# Side-chain changes in a minibinder against a halobacterial helicase

The target was a putative DNA helicase from Halobacteria, possibly a single domain of it. Its site was a patch of helices bordered by loops.

Target sequence: MAAQRIGDLDGMDPDALPEPLRDPVAFVDPDGARVGNTNPAEADRVAEIVDQFVAAGVDPDDIGVIAPFRAQVAEITRRVDATVDTVDRFQGSSEEVIVVSFVATGDLDGPIYEDPRRMNVALTRAKKSLVLVGDADALGSDPFYARMLDWARR

Starting 70-residue binder: QFYLPDPNFTPLQREAFEFNMEYSFGMNPKEFLQALEDGKEDEIRKYAKEDYDFTDKDFDKLVKVVKKLQ

This is the structural model for those sequences.
Amino acid sequence: MAAQRIGDLDGMDPDALPEPLRDPVAFVDPDGARVGNTNPAEADRVAEIVDQFVAAGVDPDDIGVIAPFRAQVAEITRRVDATVDTVDRFQGSSEEVIVVSFVATGDLDGPIYEDPRRMNVALTRAKKSLVLVGDADALGSDPFYARMLDWARR
Amino acid sequence: QFYLPDPNFTPLQREAFEFNMEYSFGMNPKEFLQALEDGKEDEIRKYAKEDYDFTDKDFDKLVKVVKKLQ
């Protein structure tokens, strides 16, 4: 596991972050539901997380947000001052902080969830801090995402 | 290519890559390199090409970068 603190970020005060965000990998499970290709509760929580990193001293230009659908990208973009796009945008690119919104509740419905090669890219985009935002029950129903949650929690 | 590592990966990115590799190939980077030394390269290369659409160049890069990260 990488260092448990994100003190490697210039000018960042790790004590200004709430407890789950102080670990290099964090998982956050807001209450909410998928609505089409959006999850408004996740979009709200992502915006809160981005604001918490900025308040702790992280430059918004060093924060990226990844979502599986253009509709969720649009919802998050209305709420944050950071780069927000689908996983394809970040293929080959990296940011100091990456926040991922998984959207799904209940069934993992959509081709993006059936191909772990695409969502795997999101996990390697964060240089210093990775925050996974999703519904543990939905993600836990799939072998890849169940393993991802175990990895994130260790 | 989605699974290819980068020699400039940070410690966090390396941990995420190791997770991806263990899920995709069933082995961690050390086990992967050992399997190549044990004569299993053609078998693993065929698997990567067939299941993950690797080119031979992608596979050679994977081996090269994994060696550097170790």
């Amino acid at each position: 596991m990488a260092a448990q603190r994100i003190g490697d970020l210039d000018g960042m005060d790790p004590d200004a972050l709430p407890e789950p965000l102080r670990d290099p990998v964090a998982f956050v499970d807001p209450d909410g539901a998928r609505v089409g290709n959006t999850n408004p509760a996740e979009a709200d929580r992502v915006a809160e997380i981005v604001d918490q990193f900025v308040a702790a001293g992280v430059d918004p230009d060093d924060i990226g947000v990844i979502a599986p659908f253009r509709a969720q990208v649009a919802e998050i973009t209305r709420r944050v001052d950071a780069t927000v796009d689908t996983v394809d945008r970040f293929q080959g690119s990296s940011e100091e902080v990456i926040v991922v919104s998984f959207v799904a509740t209940g069934d993992l419905d959509g081709p993006i969830y059936e191909d772990p090669r695409r969502m795997n890219v999101a996990l390697t985009r964060a240089k210093k801090s990775l925050v996974l935002v999703g519904d543990a029950d939905a993600l836990g129903s799939d072998p890849f995402y169940a393993r991802m949650l175990d990895w994130a929690r260790r | 290519q989605f699974y290819l590592p980068d020699p400039n990966f940070t410690p966090l990115q390396r941990e995420a890559f190791e997770f991806n590799m263990e899920y995709s190939f069933g082995m961690n980077p050390k086990e992967f390199l050992q399997a190549l030394e044990d004569g299993k390269e053609d078998e693993i290369r065929k698997y990567a090409k067939e299941d993950y659409d690797f080119t031979d160049k992608d596979f050679d890069k994977l081996v090269k970068v994994v060696k550097k990260l170790q």

The binder's first helix lay against target Leu123, Thr124, Phe144, Met148 and Trp151, with its N-terminal loop near target Gln91 and Arg117. Each variant was built on the reference, the best design up to that point. All structures and binding effects came from computational prediction, so they are plausible estimates and not measurements.

## Variant 1

With asparagine in place of Gln1 and leucine in place of Phe9, predicted affinity sank below the reference. Binder position 1 only grazed the target either way. Phe9, in the same loop, had rested on target Thr124, whereas leucine found no lasting partner, so losing the ring was a plausible cost.

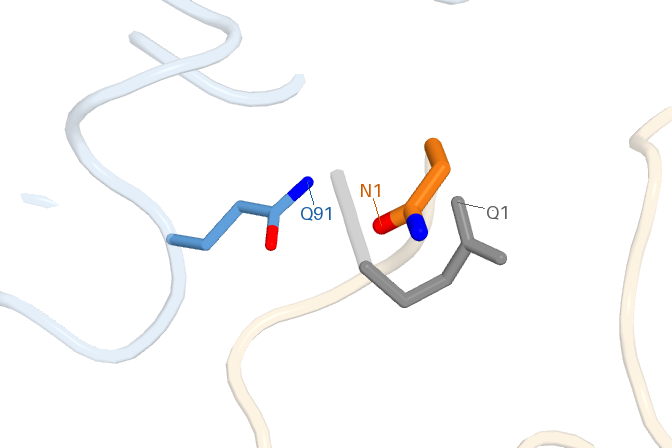
Asparagine in place of Gln1 near target Gln91, with the old binder laid onto the new pose (old side chain gray, new orange, target blue). Here and below, any dashes link polar atoms that lie close in one sampled model; a bond that most other predictions lack is treated as absent in the text.

## Variant 2

Arginine in place of Glu15, leucine in place of Phe17 and phenylalanine in place of Asp53 shifted modelled binding unfavorably. Arg15, on the first helix, traded target Met1 for Val25 and Trp151, while position 17 stayed peripheral. Phe53 touched target Arg117 but could not keep the aspartate's salt bridge, a loss that may have outweighed the new contacts.

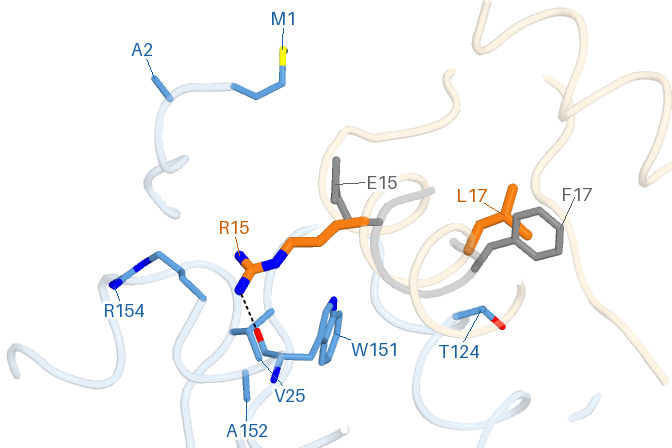
Arginine in place of Glu15 and leucine in place of Phe17, with target Met1, Val25, Thr124 and Trp151.

## Variant 3

With leucine in place of both Phe9 and Phe17, the interface was predicted to bind worse. Position 17 hardly reached the target with either side chain. Leu9 again let go of target Thr124, and binder Phe2 lost contacts too, suggesting that the ring at position 9 helped seat the loop.

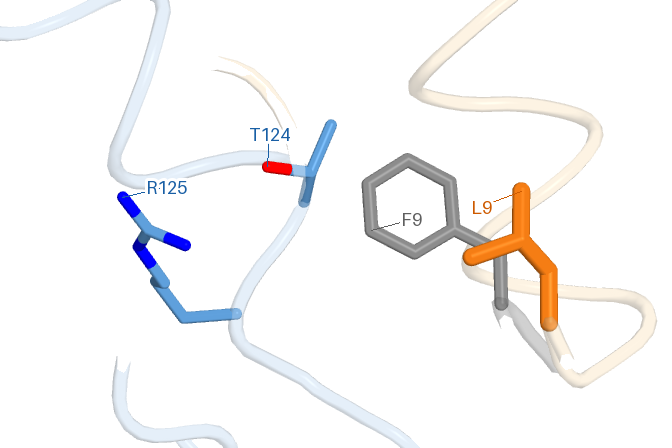
Leucine in place of Phe9, with target Thr124 and Arg125.

## Variant 4

With glutamine in place of Phe2 and glutamate in place of Ala16, expected affinity fell far below the reference. No reliable bound structure emerged. Ala16 had nestled against target Leu123, Thr124 and Trp151, where a longer, charged side chain probably fitted badly, although the loop's Phe2 ring was removed too.

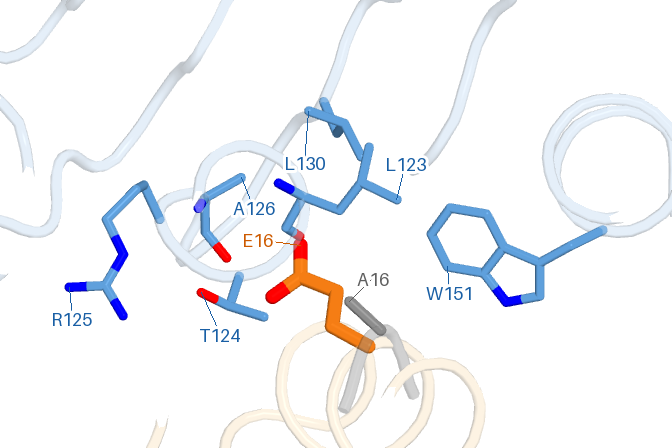
Glutamate in place of Ala16, with target Leu123, Thr124 and Trp151.

## Variant 5

Tyrosine in place of Phe2 and aspartate in place of Gln13 sharply weakened predicted binding. The binder's placement became uncertain. Tyrosine preserved a ring in the loop, so suspicion fell on helical Gln13, which had hydrogen-bonded to target Ser94 and the Thr124 backbone. Aspartate is shorter and lacks the amide donor.

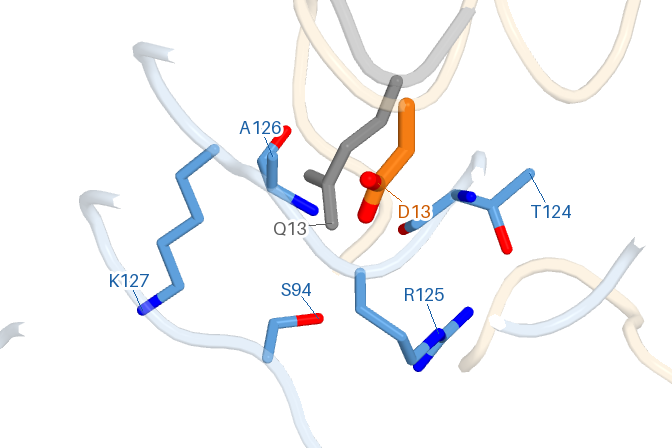
Aspartate in place of Gln13, laid onto the earlier design's pose, with target Ser94, Thr124 and Lys127.

## Variant 6

With lysine in place of Tyr3 and serine in place of Thr10, the modelled interface bound about the same. Position 3 left target Arg117 and Asn120 for Val121 and a hydrogen bond to the Gln91 backbone. Serine kept threonine's bond to the target Lys127 backbone, consistent with either small hydroxyl residue suiting this loop position.

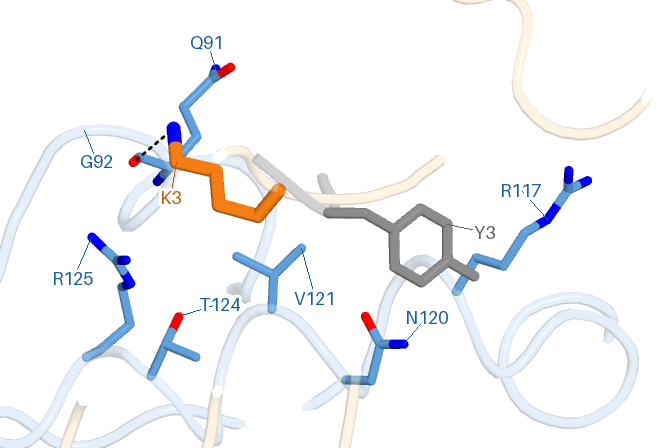
Lysine in place of Tyr3, with target Gln91, Arg117, Asn120 and Val121.

## Variant 7

With serine in place of Phe2 and aspartate in place of Asn20, predicted affinity stayed roughly level. Serine gave up the ring's packing on target Gln91, Arg117, Arg118 and Val121, while helical Asp20 bonded to target Asn120 itself instead of its backbone. Either Phe2 contributed little or the aspartate compensated.

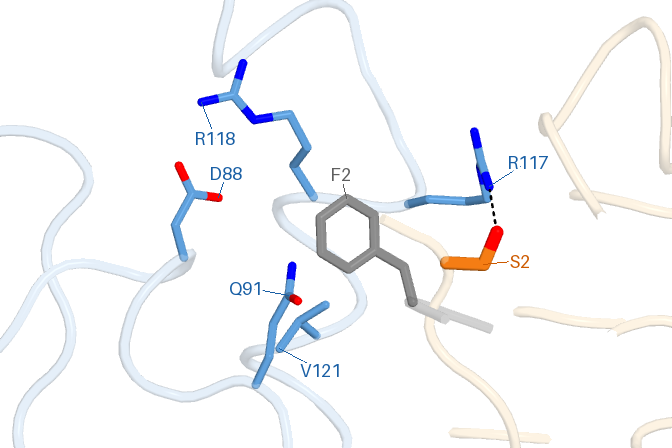
Serine in place of Phe2, with target Gln91, Arg117, Arg118 and Val121.

## Variant 8

Serine in place of Phe9 and threonine in place of Leu12 shifted computed binding strongly for the worse. No dependable complex was obtained. Phe9 had covered target Thr124, and Leu12, early in the helix, had lain along target Ala126 through Ser129. Smaller, polar replacements probably removed too much nonpolar packing.

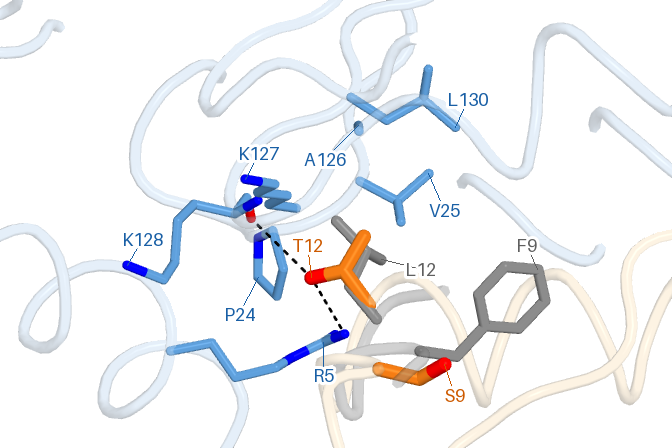
Threonine in place of Leu12 and serine in place of Phe9, with target Ala126, Lys127 and Lys128.

## Variant 9

With leucine in place of Phe2 and methionine in place of Phe9, the interface was expected to bind worse. Leu2 only brushed target Val121, and Met9 lost target Thr124. Since Phe2 had been removed in variant 7 without net cost, position 9 was the likelier cause: hydrophobicity alone did not seem to replace its ring.

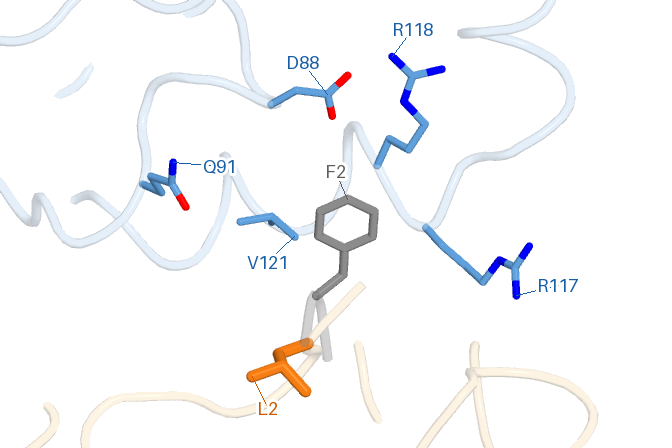
Leucine in place of Phe2, with target Gln91, Arg117, Arg118 and Val121.

## Variant 10

With histidine in place of both Phe17 and Asn20, and lysine in place of Tyr23, predicted affinity dropped below the reference. His17 remained marginal, and His20 moved its hydrogen bond from the target Asn120 backbone to that of Pro116. Lys23 kept target Phe144 but lost Pro116 and Arg147, perhaps because a flexible chain covered less surface than a ring.

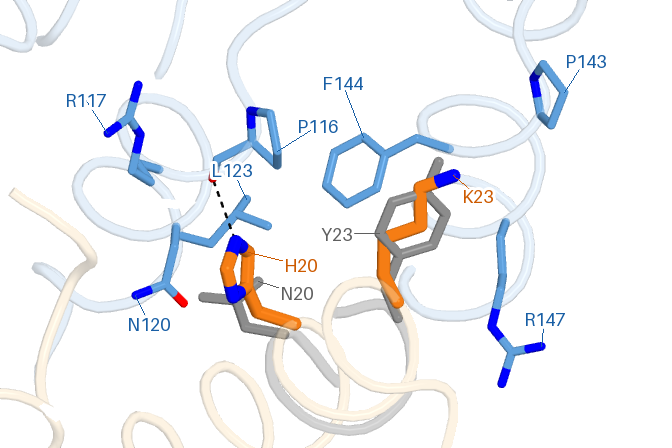
Histidine in place of Asn20 and lysine in place of Tyr23, with target Pro116, Asn120, Phe144 and Arg147.

## Variant 11

Histidine in place of Gln1, tyrosine in place of Phe9 and methionine in place of Phe19 shifted predicted binding favorably. This became the reference, carrying all three changes forward. His1 had no stable partner. Tyr9 kept target Thr124 and added a hydrogen bond to Arg125, as its hydroxyl would allow.

Met19 lost target Leu123 but retained Phe144, Arg147, Met148 and Trp151, while binder Leu12 and Glu15 newly reached Trp151. Flexible methionine may have let the helix settle differently, though no single change could be credited.

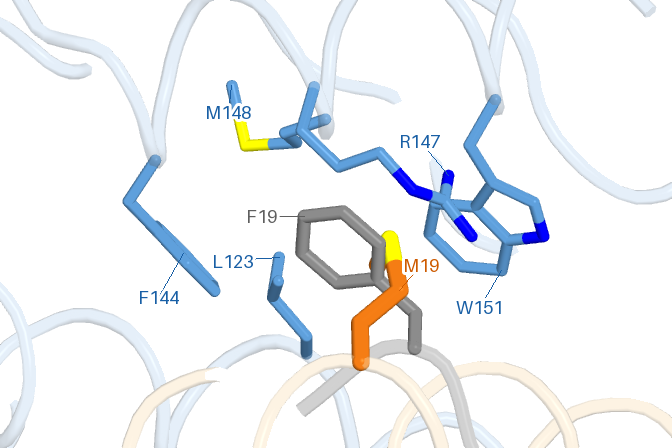
Methionine in place of Phe19, with target Leu123, Phe144, Arg147, Met148 and Trp151.

## Variant 12

With arginine in place of Tyr3 and phenylalanine in place of Tyr23, the computed interface bound much as before. Arg3 gained a hydrogen bond to the target Gln91 backbone but approached the like-charged Arg125, effects that may have cancelled. Phe23 preserved packing on target Pro116, Arg117 and Phe144, suggesting that the hydroxyl was dispensable.

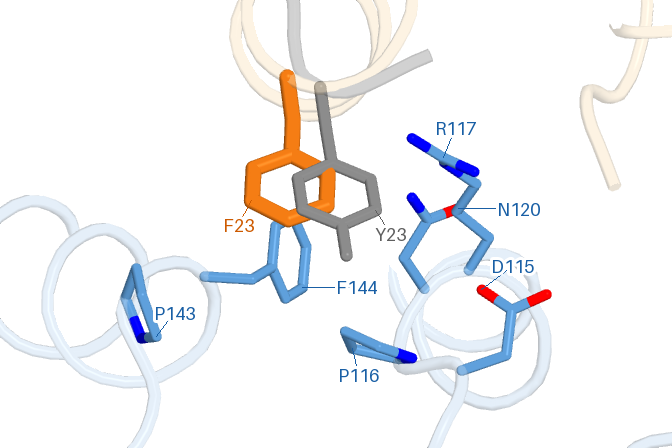
Phenylalanine in place of Tyr23, with target Pro116, Arg117 and Phe144.

## Variant 13

With arginine in place of Tyr9 and aspartate in place of Glu15, expected affinity sank far below the reference. Arg9 lost both target Thr124 and Arg125, whose positive charge might have repelled it. The shorter Asp15 still bonded to target Trp151 but no longer reached Met1 or the Ala3 backbone.

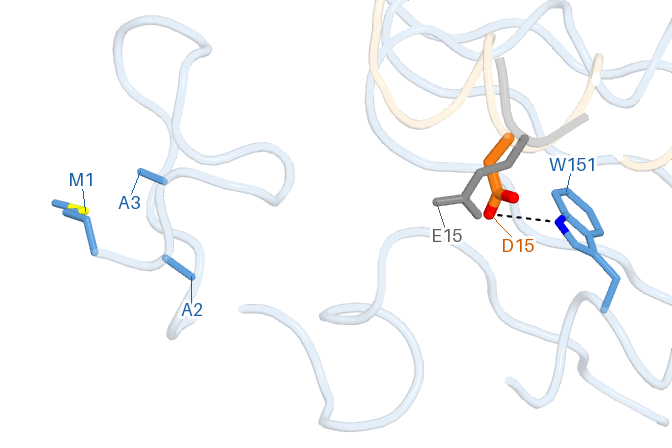
Aspartate in place of Glu15, with target Met1, Ala3 and Trp151.

## Variant 14

Glutamine in place of Tyr3, leucine in place of Pro11 and aspartate in place of Met19 greatly weakened modelled binding. The binder adopted a different pose, with Gln3 skimming target Glu48 and Gln52, and Leu11 no longer holding proline's contacts with target Ala3 and Gln4. Asp19 also disengaged, plausibly because a carboxylate was ill suited to target Phe144, Met148 and Trp151.

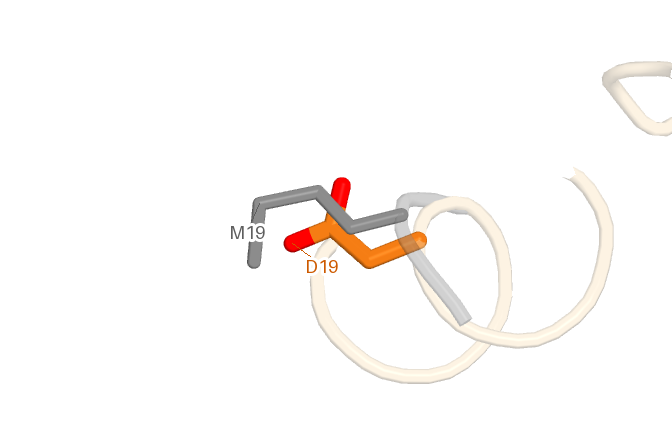
Aspartate in place of Met19, with the old binder laid onto the new pose and no target residue near enough to draw.

## Variant 15

With arginine in place of Leu12 and glutamate in place of Gln13, the interface was predicted to bind far worse. The complex could not be modelled with confidence. Arginine brought charge to a nonpolar contact beside target Lys128 and Trp151, and glutamate removed the amide that probably donated to the target Thr124 backbone. Either could have been responsible.

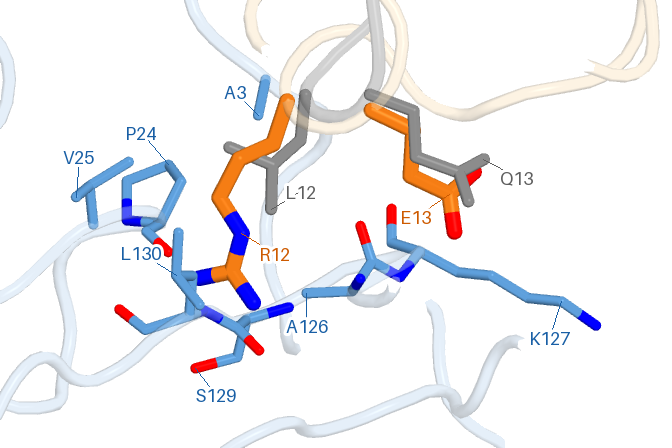
Arginine in place of Leu12 and glutamate in place of Gln13, laid onto the earlier design's pose, with target Ala126, Lys127 and Ser129.

## Variant 16

With tryptophan in place of Ala16 and glutamine in place of Glu22, predicted affinity fell steeply. Position 22 had scarcely touched target Arg147. Trp16 kept alanine's partners and added target Asn120, Phe144 and Met148, but binder Asn20 lost its bond to the Asn120 backbone and Tyr23 left target Arg117. The bulky ring may have propped the helix away despite its own extra contacts.

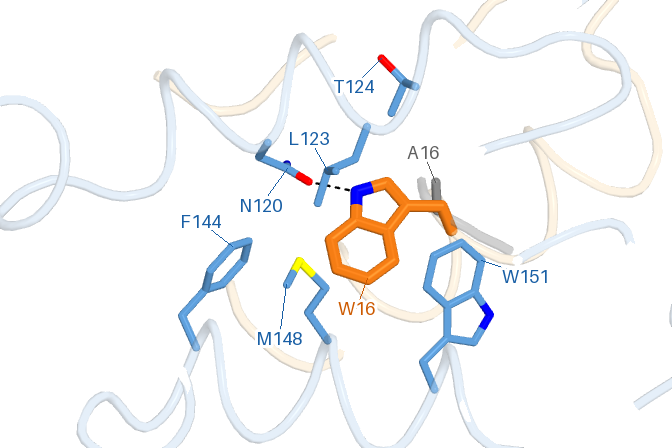
Tryptophan in place of Ala16, with target Asn120, Leu123, Thr124, Phe144, Met148 and Trp151.

## Variant 17

Phenylalanine in place of His1 and glycine in place of Tyr52 moved computed binding in a favorable direction, and both were carried into the new reference. Phe1 only grazed target Arg117, and Gly52, in a later loop, gave up tyrosine's packing on that residue. Binder Tyr3 gained a hydrogen bond to the target Gln91 backbone, but the changed residues' own contacts did not explain the improvement.

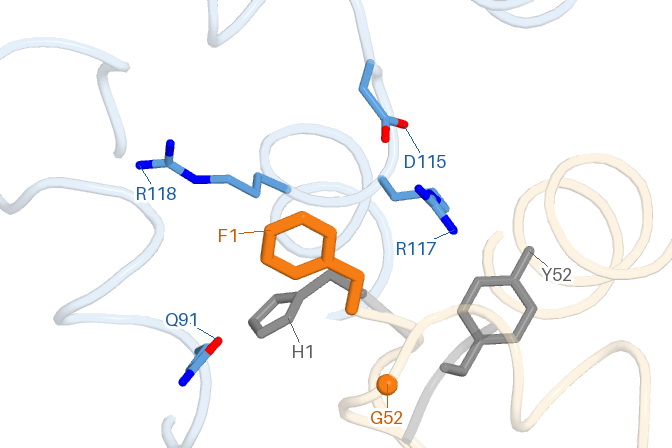
Phenylalanine in place of His1 and glycine in place of Tyr52, with target Gln91, Asp115, Arg117 and Arg118.

## Variant 18

With arginine in place of Ala16 and aspartate in place of Glu22, the interface was expected to bind much worse. No credible bound arrangement appeared. Glu22 had been peripheral, so crowding against target Leu123, Thr124 and Trp151 was the likelier cause, in keeping with the other large residues tried at position 16.

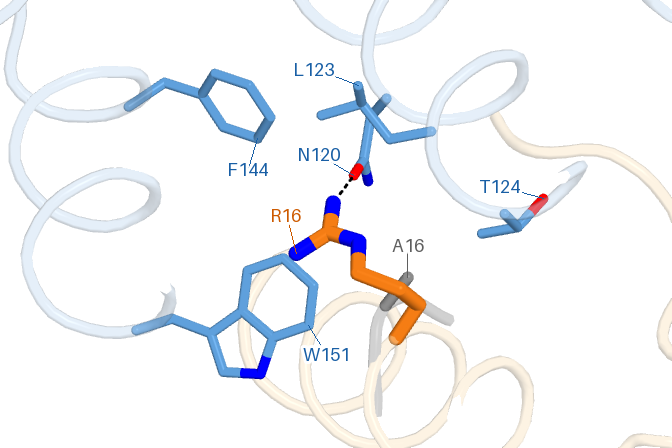
Arginine in place of Ala16, with target Leu123, Thr124 and Trp151.

## Variant 19

With isoleucine in place of both Thr10 and Leu12, and leucine in place of Met19, predicted affinity dropped far below the reference. The binding pose was left uncertain. Position 10 lost its hydroxyl beside the target Lys127 backbone, while branching at positions 12 and 19 may have spoiled their fit around target Trp151. These effects could not be separated.

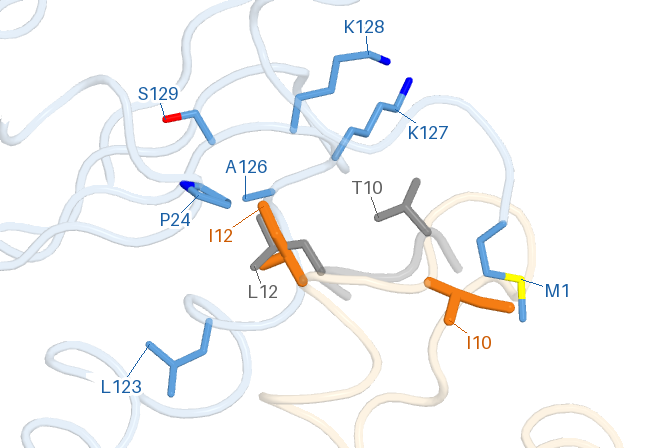
Isoleucine in place of Leu12 and Thr10, with target Ala126, Lys127, Lys128 and Ser129.

## The best design

Variant 17 was the best overall, with a confidently modelled interface and far better predicted binding than the start. It carried Phe1, Tyr9, Met19 and Gly52.

Final sequence: FFYLPDPNYTPLQREAFEMNMEYSFGMNPKEFLQALEDGKEDEIRKYAKEDGDFTDKDFDKLVKVVKKLQ

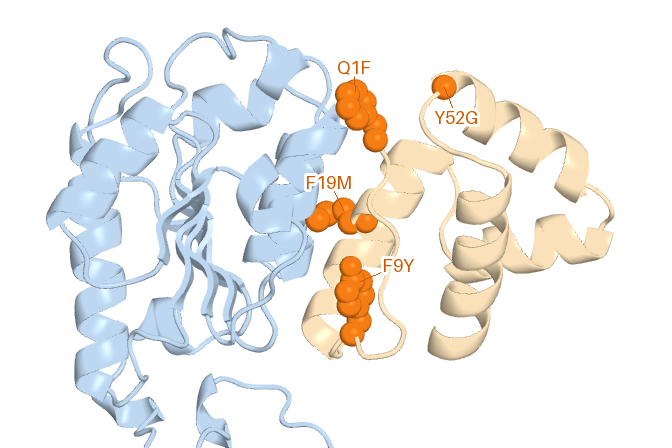
The final complex, with the target pale blue, the binder pale orange and side chains differing from the start as orange spheres.

## What the predictions favor

The binder's first helix and preceding loop carried most of the interface. The predictions favored Leu12, a small Ala16 and a flexible, nonpolar Met19 around target Trp151, with an aromatic ring at position 23 against target Pro116 and Phe144. Position 9 was best served by a ring on target Thr124, with tyrosine also bonding to Arg125.

Polar contacts framed this core: threonine or serine at position 10 for the target Lys127 backbone, Gln13 for target Ser94 and the Thr124 backbone, and asparagine or aspartate at position 20 for target Asn120. In the final model, binder Glu15 and Asp51 formed salt bridges with target Arg154 and Arg117, respectively. Positions 2 and 3 appeared more tolerant.

Because changes always came in groups, each preference remained an inference. The predictions argued against bulk or charge at position 16, non-aromatic residues at 9, acids at 13 or 19, and replacing Leu12, even with isoleucine.